User: What is the target, and where does the minibinder sit on it?

Target sequence: MVTLLAVKRAMNQVLAPIGLKIYGNEVKEGFSRPCFFVNLVPVKSEILKKDTRENSLMVEMVYFSESKTDLENLQMYDTLQGLLTPILVIGTRNLLVQNFRAEVIDELDHIYSVKFDLNFYDEIVDTTPEPDPMETLTIQLGGQ

Starting binder: SSLREAQEKKAMKALKNFLKNGGDISIIAQIEDIKASLLFISPKKEIYKEGKAKLEKLEKEAQ

In silico complex, binder last:
Amino acid sequence: MVTLLAVKRAMNQVLAPIGLKIYGNEVKEGFSRPCFFVNLVPVKSEILKKDTRENSLMVEMVYFSESKTDLENLQMYDTLQGLLTPILVIGTRNLLVQNFRAEVIDELDHIYSVKFDLNFYDEIVDTTPEPDPMETLTIQLGGQ
Amino acid sequence: SSLREAQEKKAMKALKNFLKNGGDISIIAQIEDIKASLLFISPKKEIYKEGKAKLEKLEKEAQ
Repeated sequence: MVTLLAVKRAMNQVLAPIGLKIYGNEVKEGFSRPCFFVNLVPVKSEILKKDTRENSLMVEMVYFSESKTDLENLQMYDTLQGLLTPILVIGTRNLLVQNFRAEVIDELDHIYSVKFDLNFYDEIVDTTPEPDPMETLTIQLGGQ
Repeated sequence: SSLREAQEKKAMKALKNFLKNGGDISIIAQIEDIKASLLFISPKKEIYKEGKAKLEKLEKEAQ
């Protein structure tokens, strides 16, 4: 099963060679350029059949360049395209990277949004634990 | 182009890893992942032929 956490970890790994700080949505201020913010946006999740789910996810990388130039943004687009297309490997999964695209979302500060889509099938896993006879006799609660 | 060559190298690496390590997922997901990689690999490559053979076996099993 491809979880949002697994996608986030894969993104951190793929972006690591760039050497920039990667922030999450929880960081509202106090970040410094250059850096990335990585956002994951679930678009849909639909049961295709009893054991299979169809998922659509949009991945956004928001780039804050050091010098606020169009050249930095264009160079970063090429770098990200090379790192992320055509296939994003997540654990044992090879997911097709679709709709790789970018736009400037703040003209004054040259804030750059680079996006792609992941559309994939996944298993619906029964998460109910199978107790053995001894576990059934000693019920203990706690943990995650 | 150099982009196409880079994409082929990455797809070949991903497919090699999948064929070695990727069999513990549903048949429909295996088919999807192999197809995604094959889109970017020349049919003349040995890894393409291996991936295609696996794909054909899985598609038959999915019937």

Model: The target is phage protein U from Eubacteriales. The site spans a helix and loop around its Gln81 to Pro86, and strands carrying Ile87, Arg93 to Leu96, and Asn119 to Glu123. The binder faces it with helices 1 and 2 and the loop between them. All structures and binding effects here are computed predictions, not measurements.

User: Binder Phe40, in helix 2, rests against target Pro86 and Leu96. How does binding shift, if at all, with Phe40Tyr?

Model: Predicted binding shifts upward, making this design the current lead. Tyrosine keeps both contacts. Its hydroxyl may suit a partly exposed position, but no new contact explains the gain.

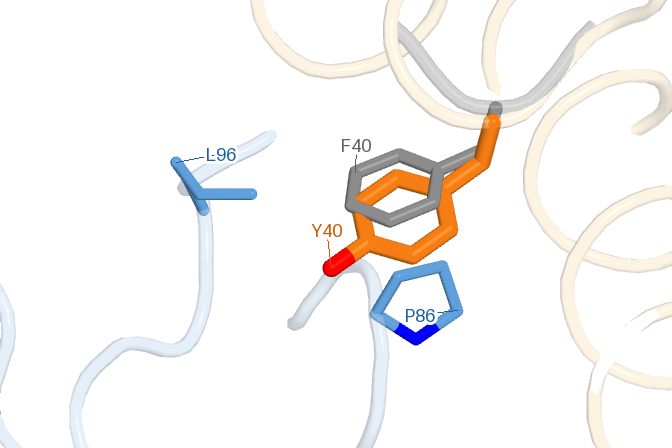
Phe40Tyr beside target Pro86 and Leu96, with the old side chain gray, the new one orange and target residues blue. The close-ups each come from a single predicted structure, whose polar contacts are dashed; the text follows the consensus of the predictions, so the two can differ.

User: Binder Phe18, in helix 1, lies against target Asn94. I need something at least as good as the current lead. Does Phe18Val clear that bar?

Model: No, it is predicted to fall far short. Valine only grazes Asn94, although binder Ala14 gains packing against target Ile87 and Asn94. Valine branches close to the backbone, which may suit this helix poorly.

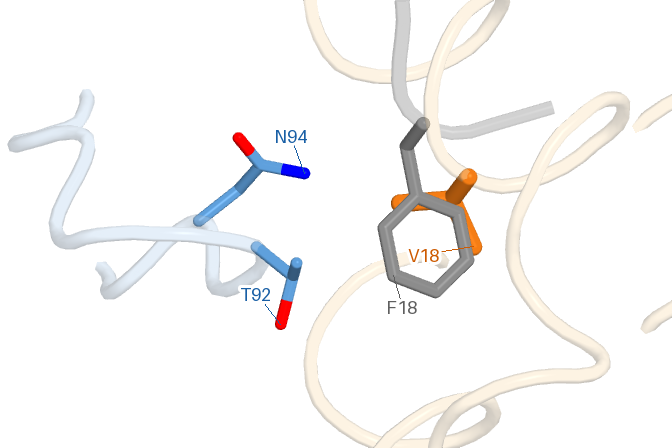
Phe18Val with target Thr92 and Asn94.

User: Binder Ser37, in helix 2, just brushes target Ile87 and Asn94. If I introduce Ser37Ala, does binding go down?

Model: Yes, predicted binding drops sharply. Alanine keeps those faint contacts, while others appear elsewhere, including binder Asn17 bonding to the target's Gly91 backbone. The serine hydroxyl may matter, but the contacts don't show why.

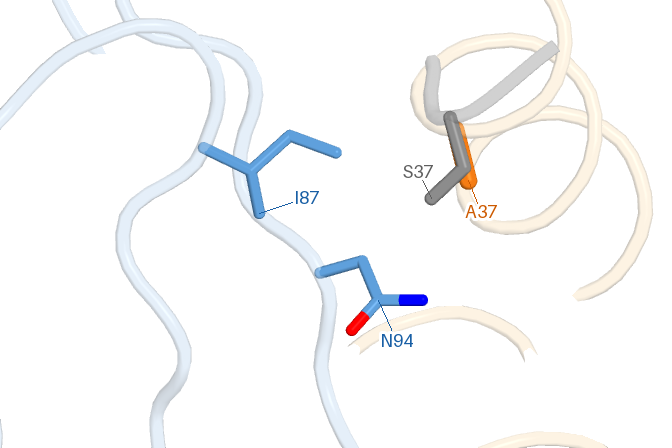
Ser37Ala with target Ile87 and Asn94.

User: Binder Glu32, in helix 2, forms a salt bridge with target Arg93, contacts Phe120 and Tyr121, and hydrogen-bonds to the Tyr121 backbone. Classify binding with Glu32Asp as increased, decreased or unchanged.

Model: Decreased, in the prediction. Aspartate holds on to Tyr121 but loses Arg93 and Phe120. The charge is the same, so its shorter reach is the likely cause.

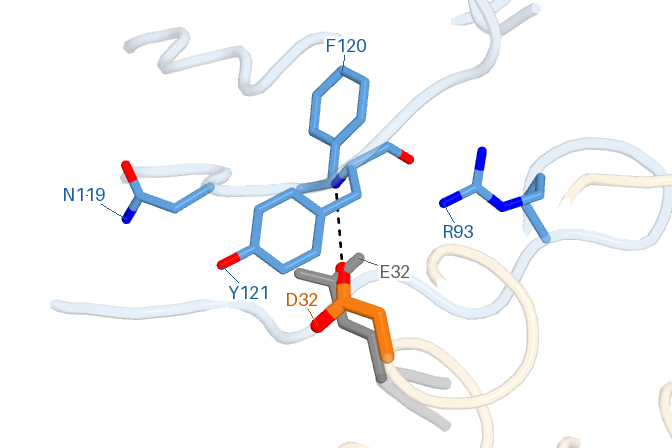
Glu32Asp with target Arg93, Phe120 and Tyr121.

User: Binder Leu3, early in helix 1, leans on target Gln81. Would Leu3Thr be a step backward?

Model: Yes, modelled binding worsens greatly. Threonine finds no lasting target contact, and binder Gln7 loses its hydrogen bond to target Thr85. Leucine's shape may help seat this end of the helix.

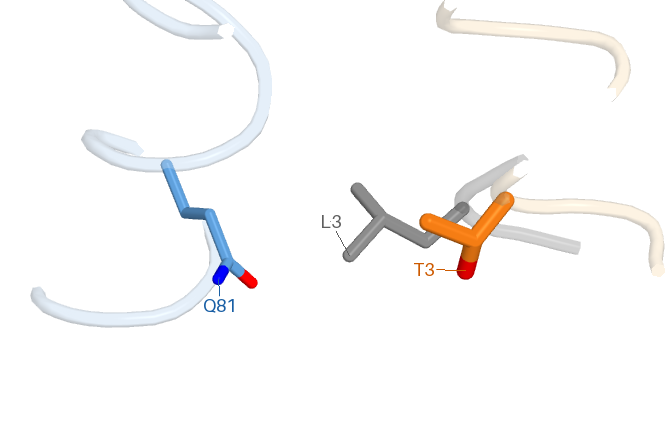
Leu3Thr with target Gln81.

User: What happens to binding with Leu3Met, at that same contact with target Gln81?

Model: It is expected to go down a long way. Methionine still meets Gln81, so the contacts don't explain the loss. Perhaps a flexible, unbranched chain cannot reproduce leucine's fit.

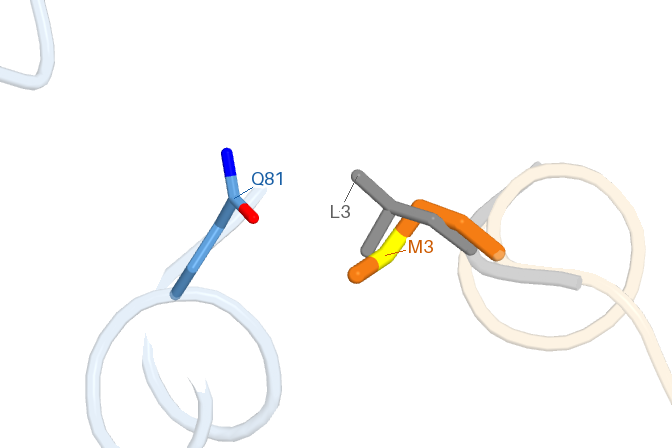
Leu3Met with target Gln81.

User: Binder Ala29, in helix 2, scarcely reaches target Arg93 and Tyr121. Can you tell me how binding shifts with Ala29Glu?

Model: It shifts upward in the prediction, and Ala29Glu joins Phe40Tyr in the current lead. Glutamate lies against target Arg93, Asp122 and Glu123, forming a salt bridge with Arg93 and a hydrogen bond to the Glu123 backbone. Binder Ala14 also gains contact with target Ile87. Filling this space probably outweighs repulsion from Glu123.

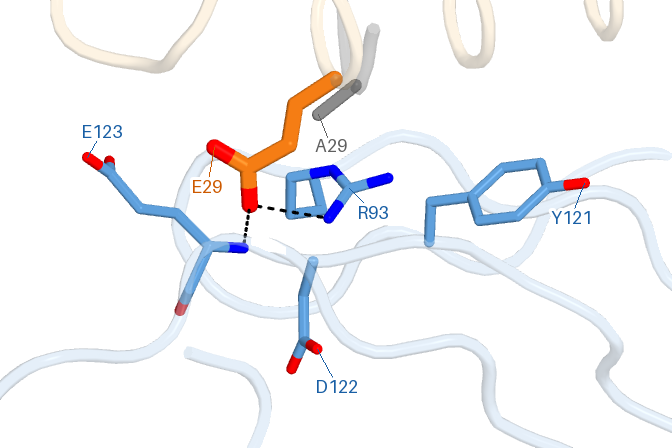
Ala29Glu with target Arg93, Tyr121, Asp122 and Glu123.

User: Binder Glu32 links target Arg93, Phe120 and Tyr121. Is Glu32Gln at least as good as the current lead?

Model: Yes, predicted binding about matches it, though the lead keeps Glu32. Glutamine hydrogen-bonds to Arg93 and the target's Asn119 and Tyr121 backbones, and still contacts both aromatic residues. Taken with aspartate, this suggests length and hydrogen bonding matter more here than charge.

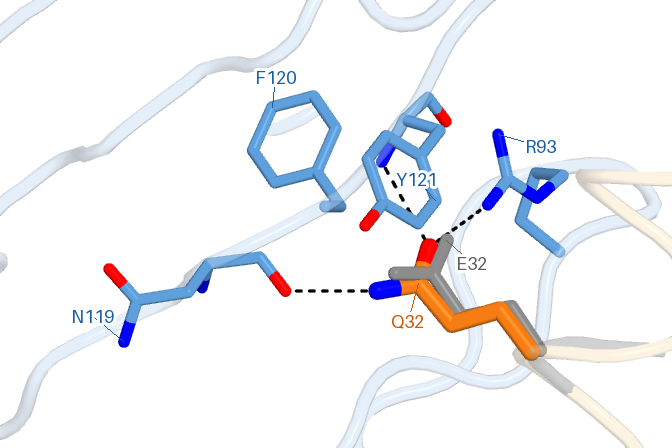
Glu32Gln with target Arg93, Asn119, Phe120 and Tyr121.

User: If I introduce Phe18Met where the binder's ring meets target Asn94, does binding go down?

Model: Yes, computed binding drops. Methionine only skims target Thr92 and Asn94. It generally suits helices, so being hydrophobic and helix-friendly seems insufficient here.

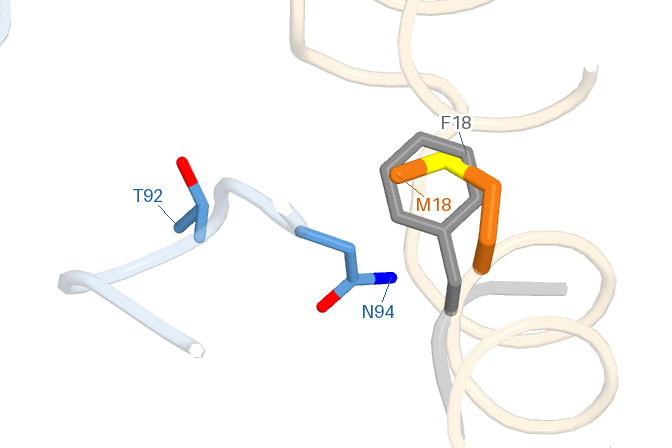
Phe18Met with target Thr92 and Asn94.

User: Binder Ala36, in helix 2, sits against target Leu96. How would you classify the effect of Ala36Trp?

Model: Predicted binding is decreased. Tryptophan reaches target Leu95 as well as Leu96, but binder Leu39 loses its own contact with Leu96. The bulky ring may disturb a close fit that alanine allows.

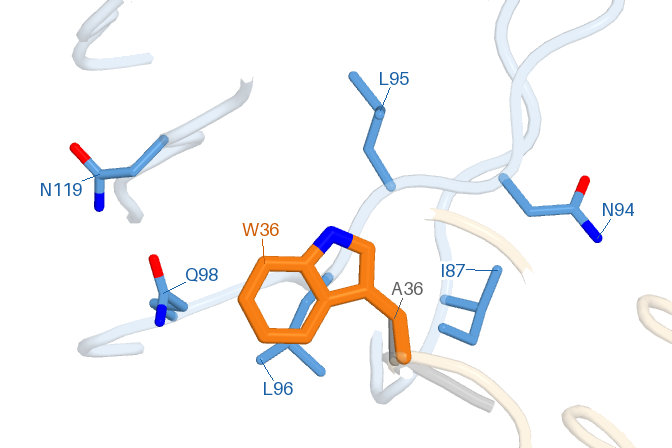
Ala36Trp with target Leu95, Leu96 and their neighbors.

User: Binder Asp33, in helix 2, contacts target Arg93 and Asn94, with a salt bridge to the first and a hydrogen bond to the second's backbone. Would Asp33Thr be a step backward?

Model: Yes, binding is predicted to worsen. Threonine keeps the packing and hydrogen bond but loses the salt bridge, the likely cost. Binder Ala14 and Phe18 also lose packing against target Ile87 and Asn94, respectively.

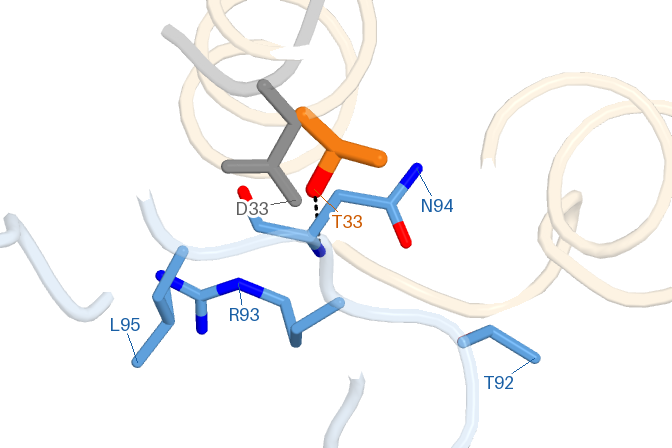
Asp33Thr with target Thr92 through Leu95.

User: Binder Ile25, in the loop, makes only glancing contact with target Thr92 and Arg93. What happens with Ile25Arg?

Model: Binding is expected to go down. Arginine settles against Thr92 and hydrogen-bonds to its backbone, but binder Ala14 and Phe18 lose packing. The new loop contact may come at the expense of helix 1's fit.

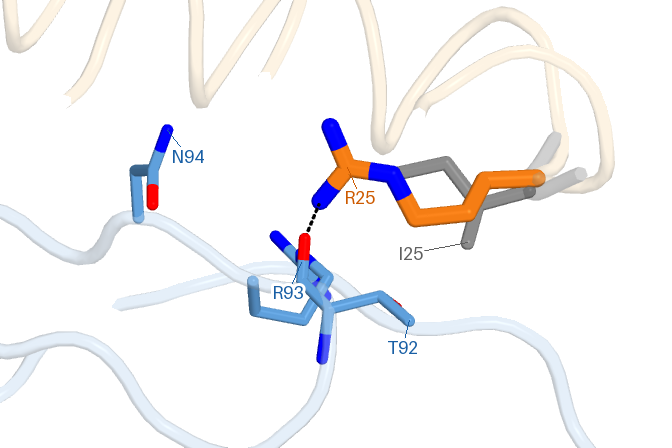
Ile25Arg with target Thr92, Arg93 and Asn94.

User: Back at binder Phe18, against target Asn94, how does binding shift with Phe18Leu?

Model: Modelled binding shifts downward. Leucine hardly reaches Asn94, and binder Ala14 loses contact with target Ile87. As with methionine, hydrophobic character alone apparently cannot replace the ring.

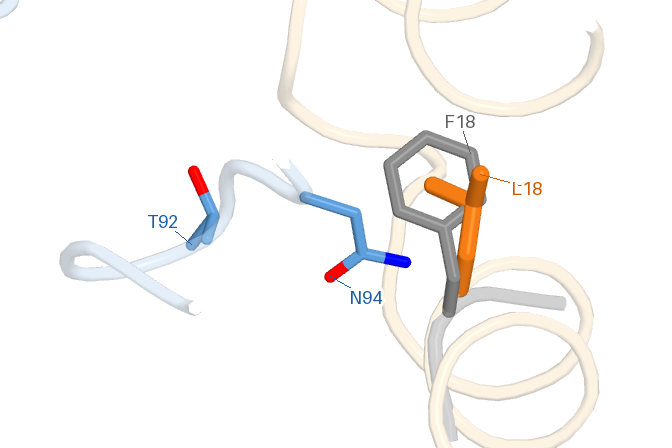
Phe18Leu with target Thr92 and Asn94.

User: At that same contact with target Asn94, does Phe18Gln meet the bar set by the current lead?

Model: Yes, it roughly matches it in the prediction, and the lead keeps Phe18. Glutamine only brushes Asn94, while binder Ala14 trades packing against target Ile87 for Asn94. The ring therefore seems dispensable, but the contacts don't explain why glutamine fares better than the hydrophobic replacements.

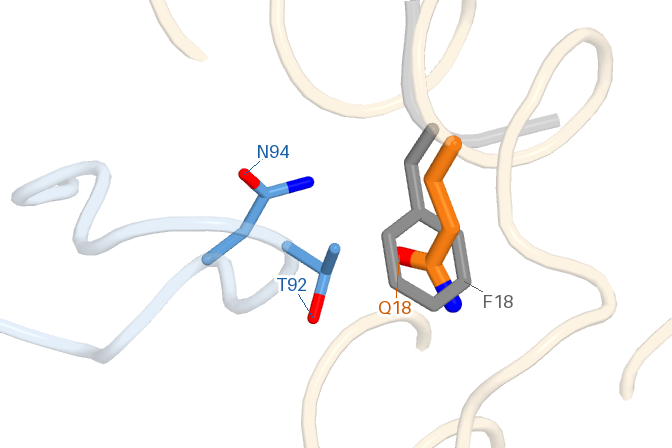
Phe18Gln with target Thr92 and Asn94.

User: Binder Asp33 engages target Arg93 and the Asn94 backbone. So if I introduce Asp33Ala, does binding go down?

Model: Yes, predicted binding drops steeply. The binder cannot be placed reliably, so its contacts are unknown. Alanine can form neither the salt bridge nor the side-chain hydrogen bond, which may be why it fares worse than threonine, which keeps one.

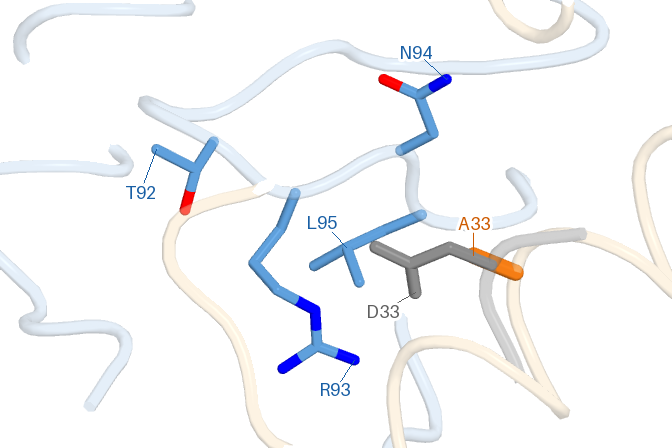
Asp33Ala laid onto the earlier design's pose, with target Thr92 through Leu95.

User: Binder Ala14, in helix 1, touches target Ile87 and hydrogen-bonds through its own backbone to target Asn94. Is binding increased, decreased or unchanged with Ala14Lys?

Model: Greatly decreased, as computed. Lysine keeps both contacts and adds target Val89, but binder Gln7 loses its bond to target Thr85, and binder Leu39 leaves target Leu96. Accommodating the long chain may shift both helices.

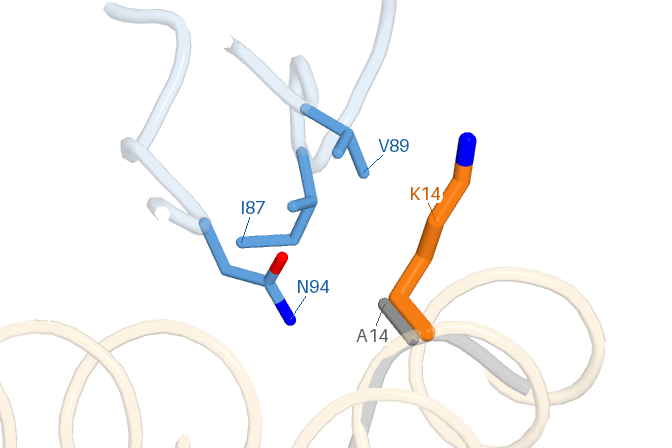
Ala14Lys with target Ile87, Val89 and Asn94.

User: Binder Glu29 pairs with target Arg93 and touches the acidic Asp122 and Glu123. Would Glu29Arg be a step backward?

Model: Yes, a large one for predicted binding. Arginine forms a salt bridge with Asp122 and contacts target Tyr121, but loses Glu123 and puts positive charge against Arg93. Repelling the partner of binder Glu32 and Asp33 probably outweighs the new bridge.

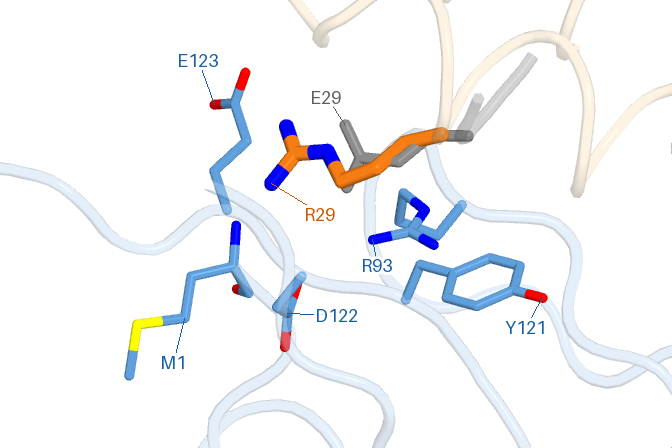
Glu29Arg with target Arg93, Tyr121, Asp122 and Glu123.

User: Binder Ala11, in helix 1, lightly touches target Pro86. What happens to binding with Ala11Leu?

Model: It is predicted to fall sharply. Leucine presses against target Pro86 and Ile87, but binder Ala14 loses Ile87, binder Ala36 loses target Leu96, and binder Glu29 loses its bond to the target's Glu123 backbone. The added bulk may tilt the binder off its other contacts.

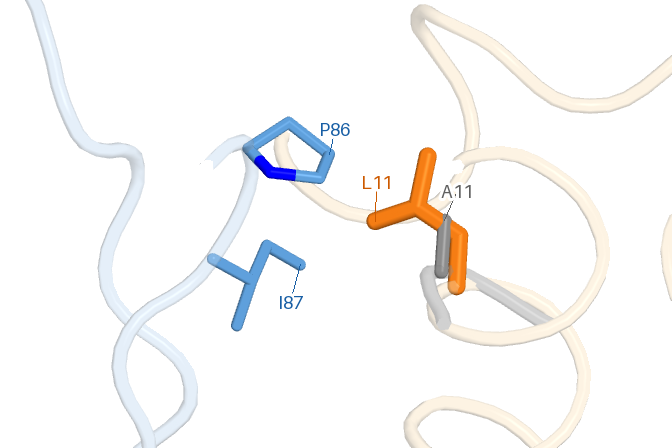
Ala11Leu with target Pro86 and Ile87.

User: Binder Glu29 spans target Arg93, Asp122 and Glu123. How does binding shift, if at all, with Glu29Met?

Model: Predicted binding hardly shifts, and the current lead keeps Glu29. Methionine contacts all three plus target Tyr121, without a salt bridge, while binder Ser26 loses contact with Glu123. A long side chain without positive charge may be the main requirement.

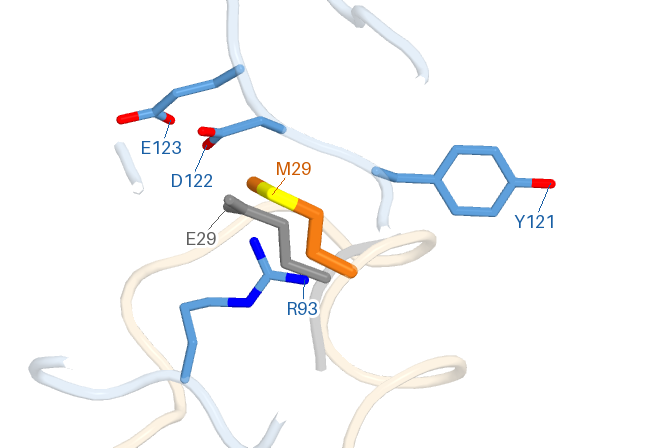
Glu29Met with target Arg93, Tyr121, Asp122 and Glu123.

User: Which design is best overall?

Model: Phe40Tyr+Ala29Glu, which is predicted to bind far better than the start and has a confidently modelled interface.

Final sequence: SSLREAQEKKAMKALKNFLKNGGDISIIEQIEDIKASLLYISPKKEIYKEGKAKLEKLEKEAQ

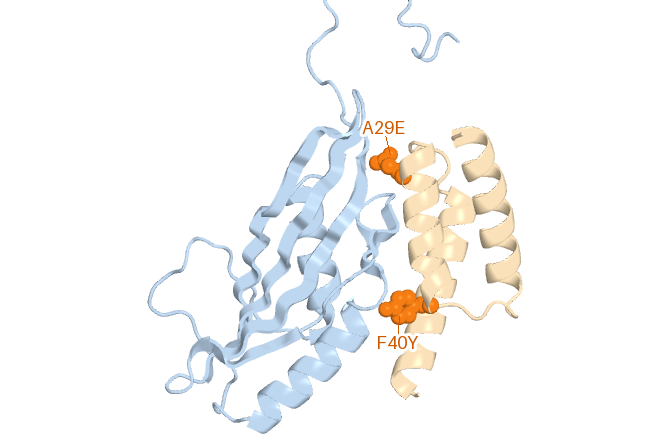
The final complex, with the target pale blue, the binder pale orange and the Phe40Tyr+Ala29Glu side chains as orange spheres.

User: What does this target want from a binder?

Model: The predictions favor surrounding target Arg93 with binder positions 29, 32 and 33. Aspartate does best of those tried at 33, apparently through both charge and hydrogen bonding. Position 32 favors the reach of glutamate or glutamine, and 29 takes glutamate or methionine.

Binder Tyr40 covers target Pro86 and Leu96, with binder Ala36 and Leu39 also against Leu96. In helix 1, binder Gln7 and Lys10 supply hydrogen bonds, though no alternatives are tested. The predictions also favor the binder's Leu3, Ser37, and phenylalanine or glutamine at 18.

They argue against positive charge at binder position 29, arginine at 25, a shorter chain at 32, and bulk in place of the alanines at 11, 14 and 36, where larger residues gain local contacts but cost others across the interface.